# Nanobody edits against a DUF1353 domain-containing protein

Target, a DUF1353 domain-containing protein from Lentisphaerota: MKIDVHKEDDRGNVYTLLEPLEYMGLTIPAGFESDGASVPRFFWQLVFPPGDSKALHAAFVHDYIYRTHPAGWTRADADKAFRELLIAGGIPARRANLAYYGVRWFGGGSWKEGKK

Starting nanobody, numbered sequentially rather than by an antibody scheme: QVQLQESGGGLVQAGGSLRLSCAASGRTFGIILVGWFRQAPGKEREFVATINWKRGYTYYTDSVKGRFTISRDNAKNTVYLQMNSLKPDDTAVYYCAALTLYYASSNNFDFAAYWGQGTQVTVSS

In silico complex, binder last:
């Protein structure tokens, strides 16, 4: 997975996908940006530092599903995929589970902002 | 093992106020956060407000900021949601939830959520 990183004043690090990313029949296009905005910063500080490279695959997939509402994907499906991709990326299961509760508890606003 | 019991729901006119209570019992030492969620008919359960159990920091969804206040009473293991300036859109079943630290063994811990049974809030126009 090839990415670019830049800082924005109010968002911190923003990660841009440099080539398409395939996941479970979804194609996330090159140029897609992720900044982890689905969960309040105070909660991520309990889990792990923002922009952990082990979490990037999970973050791109999760953000894409939240913003685009692909056919056949619910918010619950996206949140479960997030946990599994964190674990597959090498995040310890305890921290992946805590991150999962973060998106379950706090991600509803970001989901609603996405287009159906 | 945490048990949560909500109370304080009811029927109120728009512009009115209600105070919800969530009494926690059992192994409350492991509680990290307590939160309020709500679910209107035909809608997904949504986050309303949370409070950090030990430090008291609070966080609110945008639609309730300035109208709702979450607080706790340390002596009673109880969390409150004061709901002011109620609108018909606030009509929902309100659930209390606790995010807790859970030990499966001496070297193995994880996180678990516990939920109350819900209390109905109805705001008439």
């Amino acid at each position: 997975m090839k990415i670019d990183v830049h800082k924005e004043d109010d968002r911190g690090n923003v990660y841009t996908l440099l080539e398409p990313l395939e996941y479970m029949g979804l194609t996330i296009p090159a140029g897609f940006e992720s900044d982890g905005a689905s969960v309040p910063r105070f909660f991520w500080q309990l889990v792990f530092p923002p922009g952990d490279s082990k979490a990037l695959h999970a973050a791109f997939v999760h953000d894409y599903i939240y913003r685009t509402h692909p056919a056949g994907w619910t918010r619950a499906d996206a949140d479960k995929a997030f946990r599994e991709l964190l674990i597959a990326g090498g995040i310890p299961a305890r921290r992946a589970n805590l991150a999962y509760y973060g998106v379950r508890w706090f991600g509803g606003g970001s989901w609603k902002e996405g287009k159906k | 093992q945490v048990q949560l019991q909500e109370s304080g729901g009811g029927l109120v006119q728009a512009g009115g106020s209600l105070r919800l209570s969530c009494a926690a019992s059992g192994r409350t030492f492991g509680i990290i956060l307590v939160g309020w969620f709500r679910q209107a008919p035909g809608k997904e359960r949504e986050f309303v407000a949370t409070i950090n159990w030990k430090r008291g920091y609070t966080y609110y969804t945008d639609s309730v900021k300035g109208r709702f206040t979450i607080s706790r009473d340390n002596a009673k293991n109880t969390v409150y949601l004061q709901m002011n300036s109620l609108k018909p859109d606030d009509t929902a079943v309100y659930y209390c939830a606790a995010l807790t630290l859970y030990y499966a063994s001496s070297n193995n811990f994880d996180f678990a959520a516990y939920w109350g049974q819900g209390t109905q809030v109805t705001v008439s126009s």

All structures and binding effects here are model predictions, and experiments might show otherwise.

## CDR2 and CDR3 against the target's helices

Trial 1. The T50Y/F109Q/A113S variant looked like a worse binder in prediction than the starting design, which remained the incumbent. In CDR2, T50 had packed against the target's F106, while in CDR3, F109 had lain against target R94 with a backbone hydrogen bond and A113 against target Y101. The variant could not be placed reliably. Tyrosine may have crowded F106, or the more polar CDR3 may have packed less well.

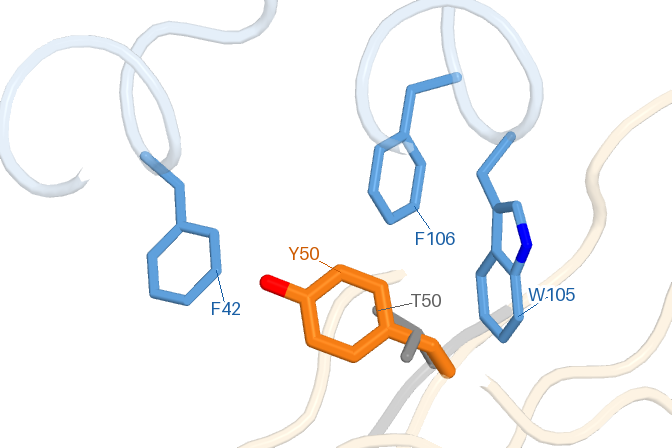
T50Y near target F42, W105 and F106, with the old side chain gray, the new one orange and target residues blue. Here and below, any dashes link polar atoms that lie close in one sampled model; the discussion ignores those that don't recur across predictions.

Trial 2. Predicted binding verdict, A97V/D110T/F111V in the binder: greatly worsened. These CDR3 residues had rested on the target's W105, hydrogen-bonded to its N97 and covered its L98 and Y101, respectively. No dependable pose remained. Valine cannot span the surface that a phenyl ring covers, which was one plausible cause among the combined edits.

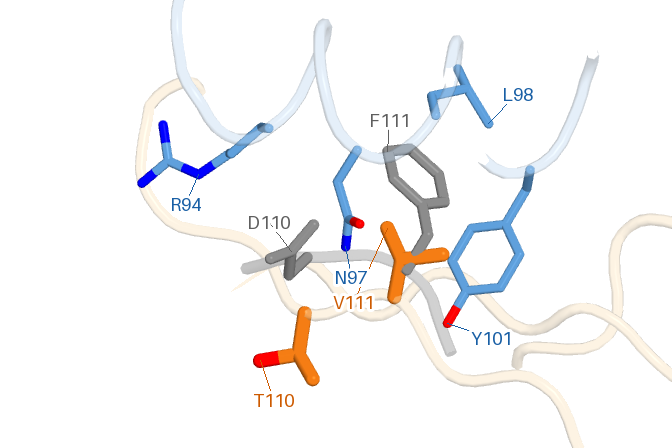
F111V and D110T laid onto the earlier pose, near target R94, N97, L98 and Y101.

Trial 3. Given T50R/Y59R, the binder was expected to bind the target far worse. In CDR2, T50 had met the target's F106, and the ring of Y59 had lain against its loop residue P40 and helical F42. With both replaced, the binding geometry became uncertain. Long, charged arginines were probably a poor match for this nonpolar patch.

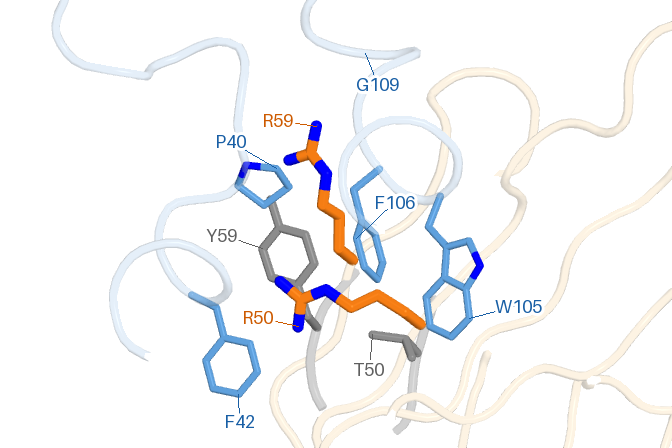
Y59R and T50R near target P40, F42, W105 and F106.

## The interface rim and the CDR1 contact

Trial 4. The Y57F variant looked like a better binder in prediction and became the incumbent. The edit removed a hydroxyl from a CDR2 ring. Neither the tyrosine nor the phenylalanine touched the target consistently, so the contacts did not explain the gain.

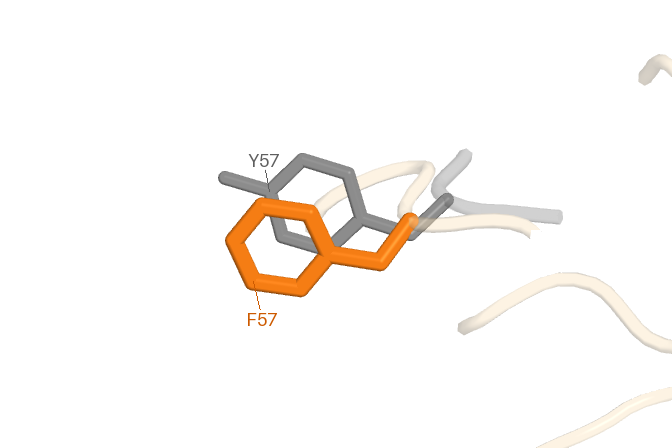
Y57F, with no target residue near enough to draw.

Trial 5. Predicted binding verdict, A112G in the binder: much worsened, and the edit was dropped. This CDR3 alanine had only grazed the target's Y101, yet with glycine there was no trustworthy pose. Glycine frees the backbone, so the loss may have come from loosening the loop between the binder's F111 and A113, both of which packed on that same tyrosine.

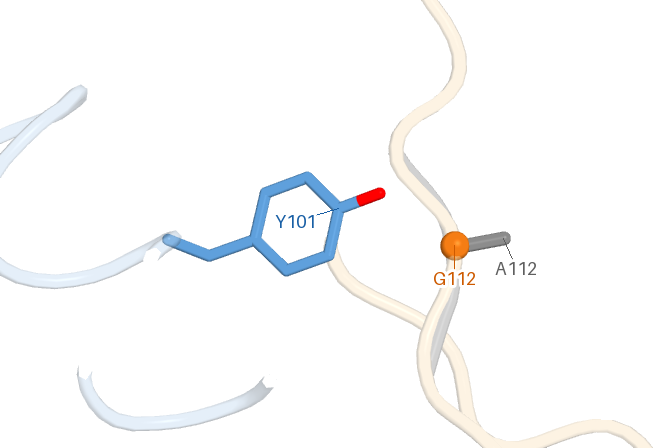
A112G beside target Y101.

Trial 6. With D110S, the binder was predicted to bind worse than the incumbent. Serine kept the hydrogen bond that this CDR3 aspartate had made to the target's N97, so that bond alone did not account for the position's value. The negative charge may have mattered near the target's positive R94, although no salt bridge was seen.

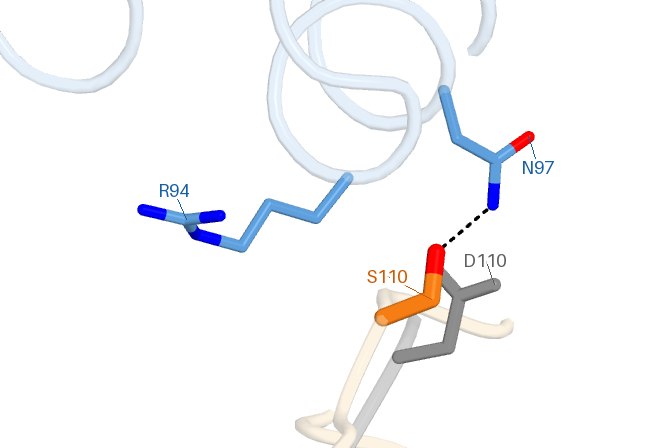
D110S beside target R94 and N97.

Trial 7. The L33A variant looked like a far worse binder than the incumbent in the model. L33, in CDR1, had packed against the target's F43 and W105, and shortening it left no credible pose. This edit came alone, so it pointed directly to a need for hydrophobic bulk here. A methyl group probably left a gap against those rings.

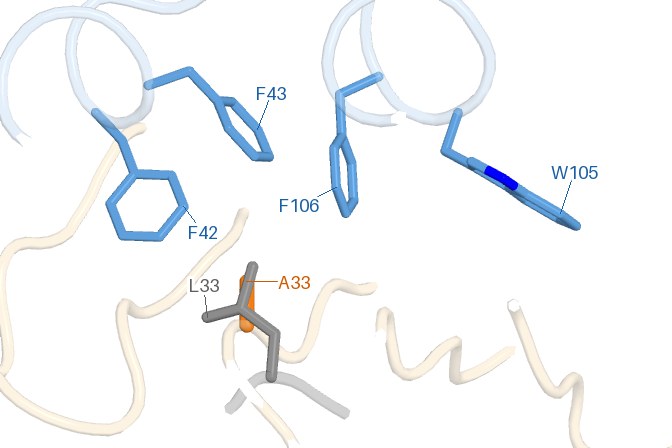
L33A among target F42, F43, W105 and F106.

Trial 8. Predicted binding verdict, F109T in the binder: about steady, so the incumbent stayed. The CDR3 phenylalanine had lain along the target's R94, whereas threonine only brushed it. Giving up that packing cost little, which suggested that it was peripheral.

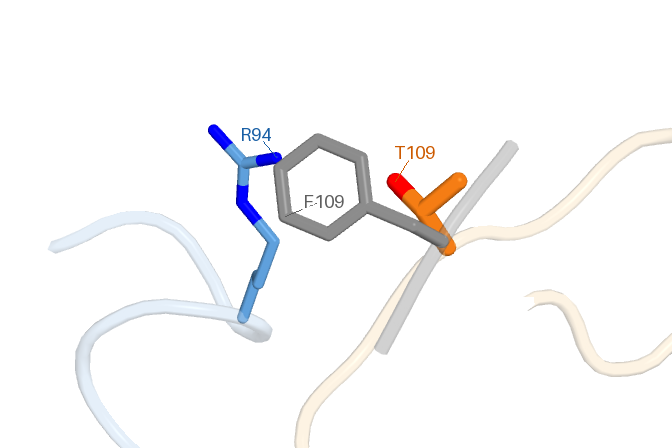
F109T beside target R94.

## CDR3 along the target's Y101 and W105, with CDR1 and CDR2

Trial 9. Given A104L/A113D, the binder was expected to bind far better, and both CDR3 edits entered the incumbent. Binder position 104 made no lasting contact before or after. A113 had packed only on the target's Y101, while D113 also reached W105 and hydrogen-bonded to it. A carboxylate suits the NH of a tryptophan ring, making D113 the likelier contributor, though neither edit was tried alone.

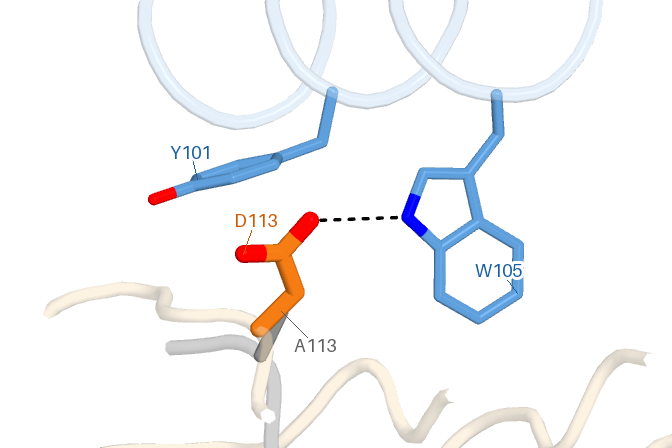
A113D beside target Y101 and W105.

Trial 10. The L33I/T50D/A98L variant looked like a much worse binder in prediction and was set aside. The binder's L33 had packed against target F43 and W105, its T50 against F106, and its A98 had just touched W105. The variant found no convincing pose. Aspartate could have buried a charge against F106, and isoleucine, branching closer to the backbone, might have fitted less well than leucine. The effects could not be separated.

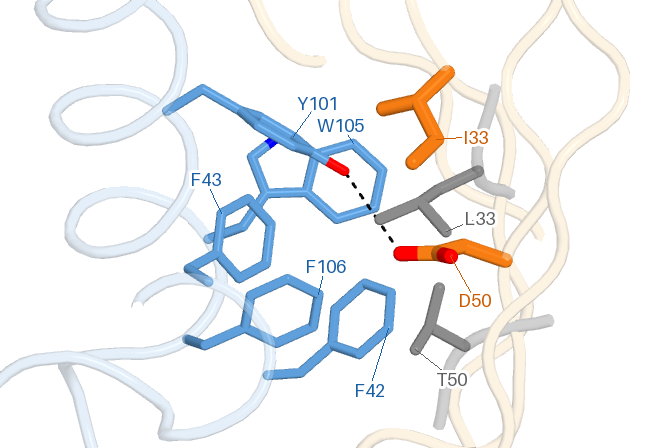
L33I and T50D among target F42, F43, Y101, W105 and F106.

Trial 11. Predicted binding verdict, N52R/F111Y in the binder: greatly worsened, leaving the incumbent in place. In CDR2, N52 had made no stable contact, and R52 skimmed the target's L46. In CDR3, F111 had packed on target R94, L98 and Y101, with a backbone hydrogen bond to N97. The binder now sat differently, with Y111 packing on and hydrogen-bonding to target R104 and its backbone bonding to W105.

In this shifted pose, the binder's F47 and T50 met target W105, and its L104 met R94. However, the binder's A97 left W105, its L99 left F43, and F109 lost a backbone bond to R94. The new contacts apparently did not make up for the original fit.

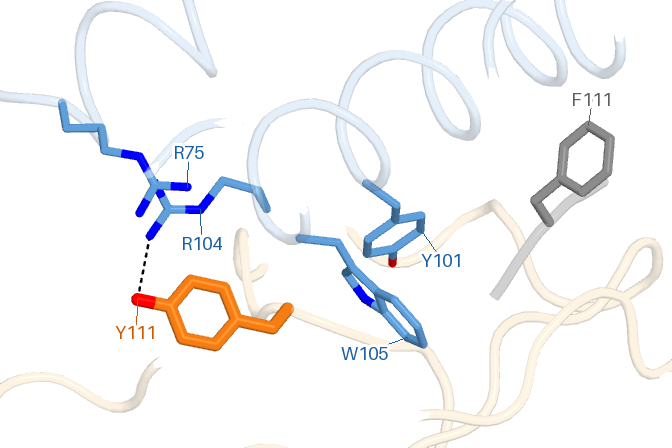
F111Y with the old binder laid onto the new pose, near target R75, Y101, R104 and W105.

Trial 12. With F29S, the binder was expected to bind much as before, and the edit was not kept. Neither residue at this CDR1 position held a contact with the target, consistent with a ring that lay outside the interface.

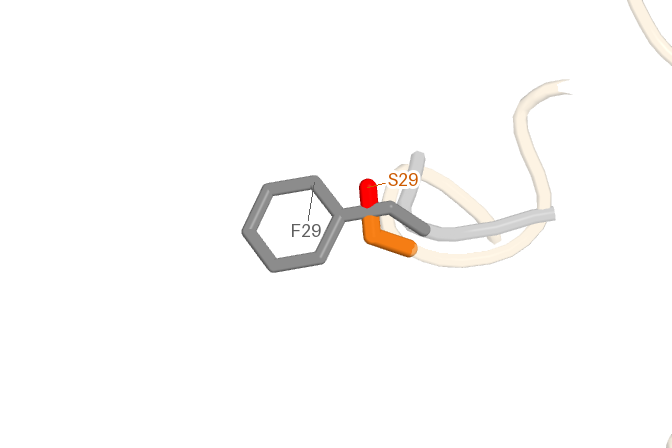
F29S, with no target residue within drawing range.

Trial 13. The Y59T/A97R/F111L variant looked like a far worse binder than the incumbent in the model. The binder's Y59 had covered target P40, F42 and F106, its A97 had sat against W105, and its F111 had spanned R94, L98 and Y101. No reliable placement emerged. Removing the rings probably thinned the packing, and arginine may have been too large to sit against W105.

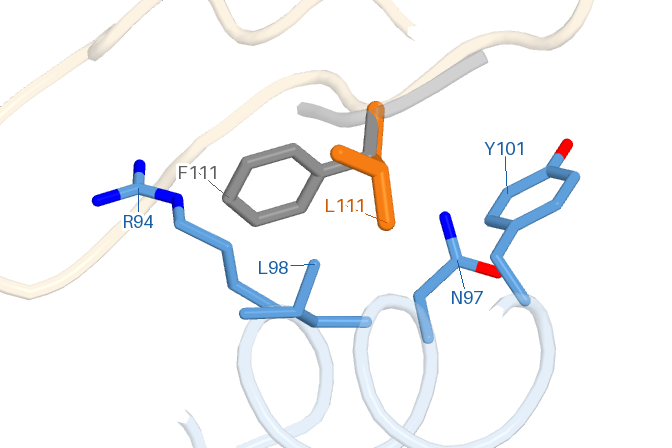
F111L laid onto the earlier pose, near target R94, N97, L98 and Y101.

Trial 14. Predicted binding verdict, N52R/R55D/F111Y in the binder: improved, and all three edits joined the incumbent. R52 lightly touched the target's F42, while binder position 55 in CDR2 had no steady contact as either residue. Y111 kept the phenylalanine's packing on target R94, L98 and Y101 and its backbone bond to N97.

Only R55D distinguished this variant from that of trial 11, so it made the difference in this background, though not by any evident contact. Aspartate may have offset the positive charge that R52 added to the same loop. Whether Y111 itself improved on phenylalanine remained unknown.

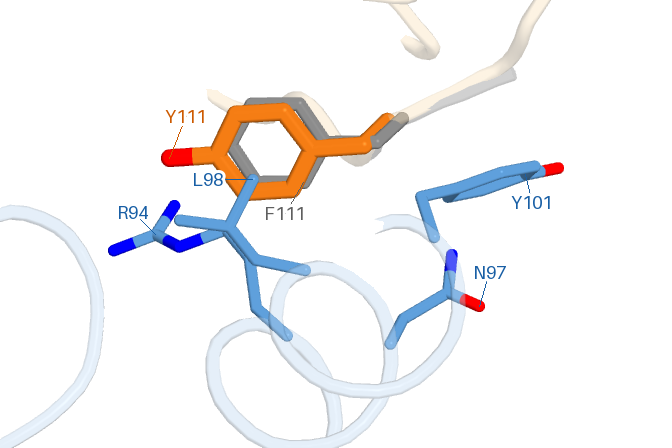
F111Y against target R94, N97, L98 and Y101.

## Around the target's W105 and the flanking contacts

Trial 15. Given A98Y, the binder was predicted to bind about the same, and the incumbent stayed. Like alanine, tyrosine at this CDR3 position only grazed the target's W105, although the binder's D110 gained packing on target N97. The large ring probably pointed away from the interface, which also made A98L a less likely cause of the loss in trial 10.

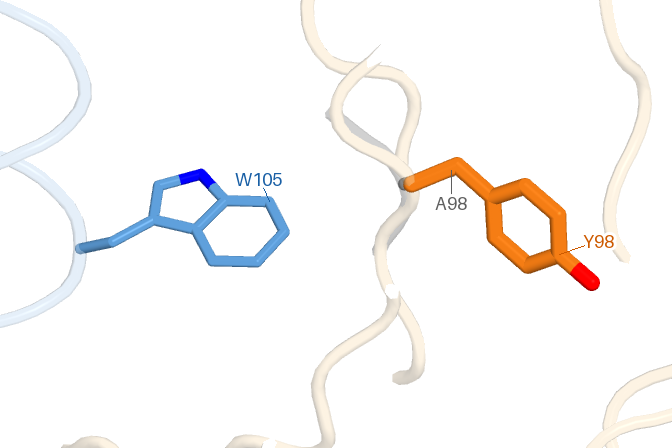
A98Y near target W105.

Trial 16. The G35D variant looked like a much worse binder in prediction and was discarded. G35, at the end of CDR1, had made only glancing contact with the target's W105, but aspartate left the pose unresolved. Having no side chain, glycine probably made room for the tryptophan, where aspartate would add both bulk and a poorly solvated charge.

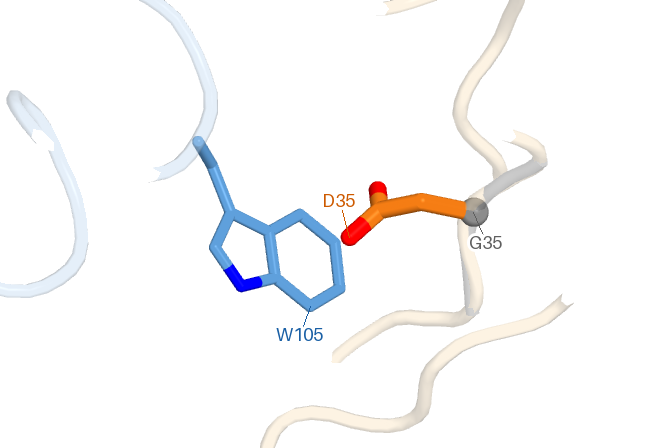
G35D laid onto the earlier pose, beside target W105.

Trial 17. Predicted binding verdict, Y59S/L99F/Y111I in the binder: greatly worsened, so the incumbent stood. Y59 had packed on target P40 and F42, L99 in CDR3 on F43, Y101 and W105, and Y111 on R94, L98 and Y101. The variant could not be positioned with confidence. As in trial 13, the rings at binder positions 59 and 111 were lost together, and phenylalanine may also have overfilled the space that L99 occupied.

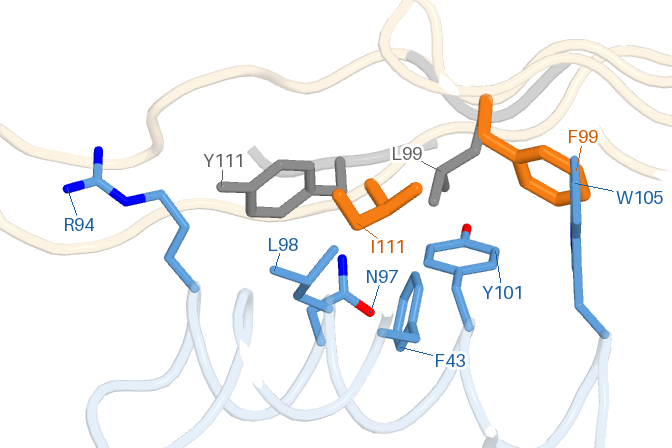
Y111I and L99F laid onto the earlier pose, near target F43, L98, Y101 and W105.

Trial 18. With F57S/N107S/F109Y, the binder was expected to bind about as well as the incumbent, which was retained. F57 had by now come to pack on the target's F42, which serine hardly reached. Binder position 107 in CDR3 stayed out of steady contact. Y109 kept the packing on target R94 and added a backbone hydrogen bond, while the binder's Y59 gained contact with F106. Small gains and losses may have cancelled.

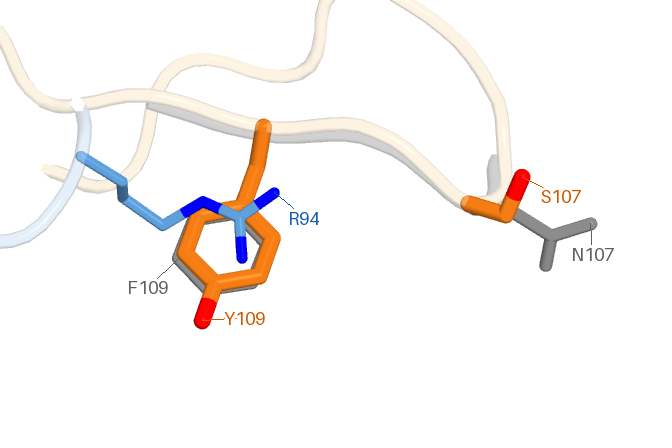
F109Y and N107S near target R94.

## What this target wants from a binder

The best design came from trial 14 and carried N52R/R55D/Y57F/A104L/F111Y/A113D. It had a confidently modelled interface and was predicted to bind far better than the start.

Final sequence: QVQLQESGGGLVQAGGSLRLSCAASGRTFGIILVGWFRQAPGKEREFVATIRWKDGFTYYTDSVKGRFTISRDNAKNTVYLQMNSLKPDDTAVYYCAALTLYYLSSNNFDYADYWGQGTQVTVSS

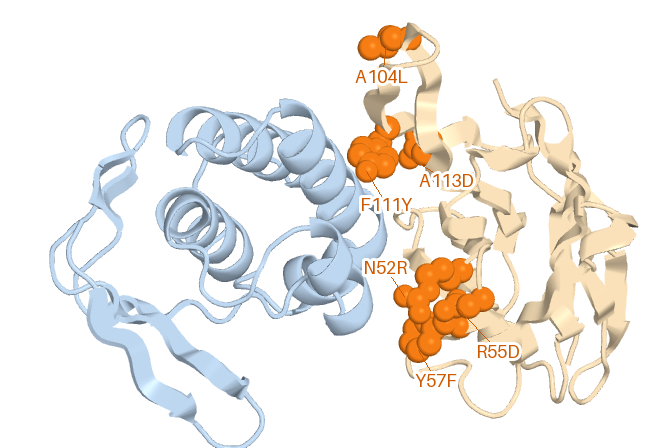
The whole final complex, with the target pale blue, the binder pale orange and side chains that differ from the start as orange spheres.

The predictions favored close hydrophobic packing on the target's helical aromatic residues F43, Y101, W105 and F106. On the binder, that meant leucine at 33 and 99, small residues at 35 and 97 beside target W105, and threonine at 50 against F106. The framework contributed F37 on target W105, F47 on F106 and an E46 salt bridge to K112, none of which was edited.

They also favored binder rings at 59, over target P40 and F42, and at 111, over R94, L98 and Y101. The evidence for these, as for binder positions 50, 97 and 99, came only from combined edits. Aspartate was preferred at 110, facing target N97, and at 113, bonding to W105, the latter tried only with A104L. R52 with Y111 was favored only alongside D55. Binder positions 29, 98 and 109 tolerated the single edits tried.

The clearest changes to avoid were shrinking the binder's L33, putting aspartate at 35 and replacing A112 with glycine. Less directly, the predictions argued against charged or bulky residues at 50 and 97, and against giving up the rings at 59 and 111.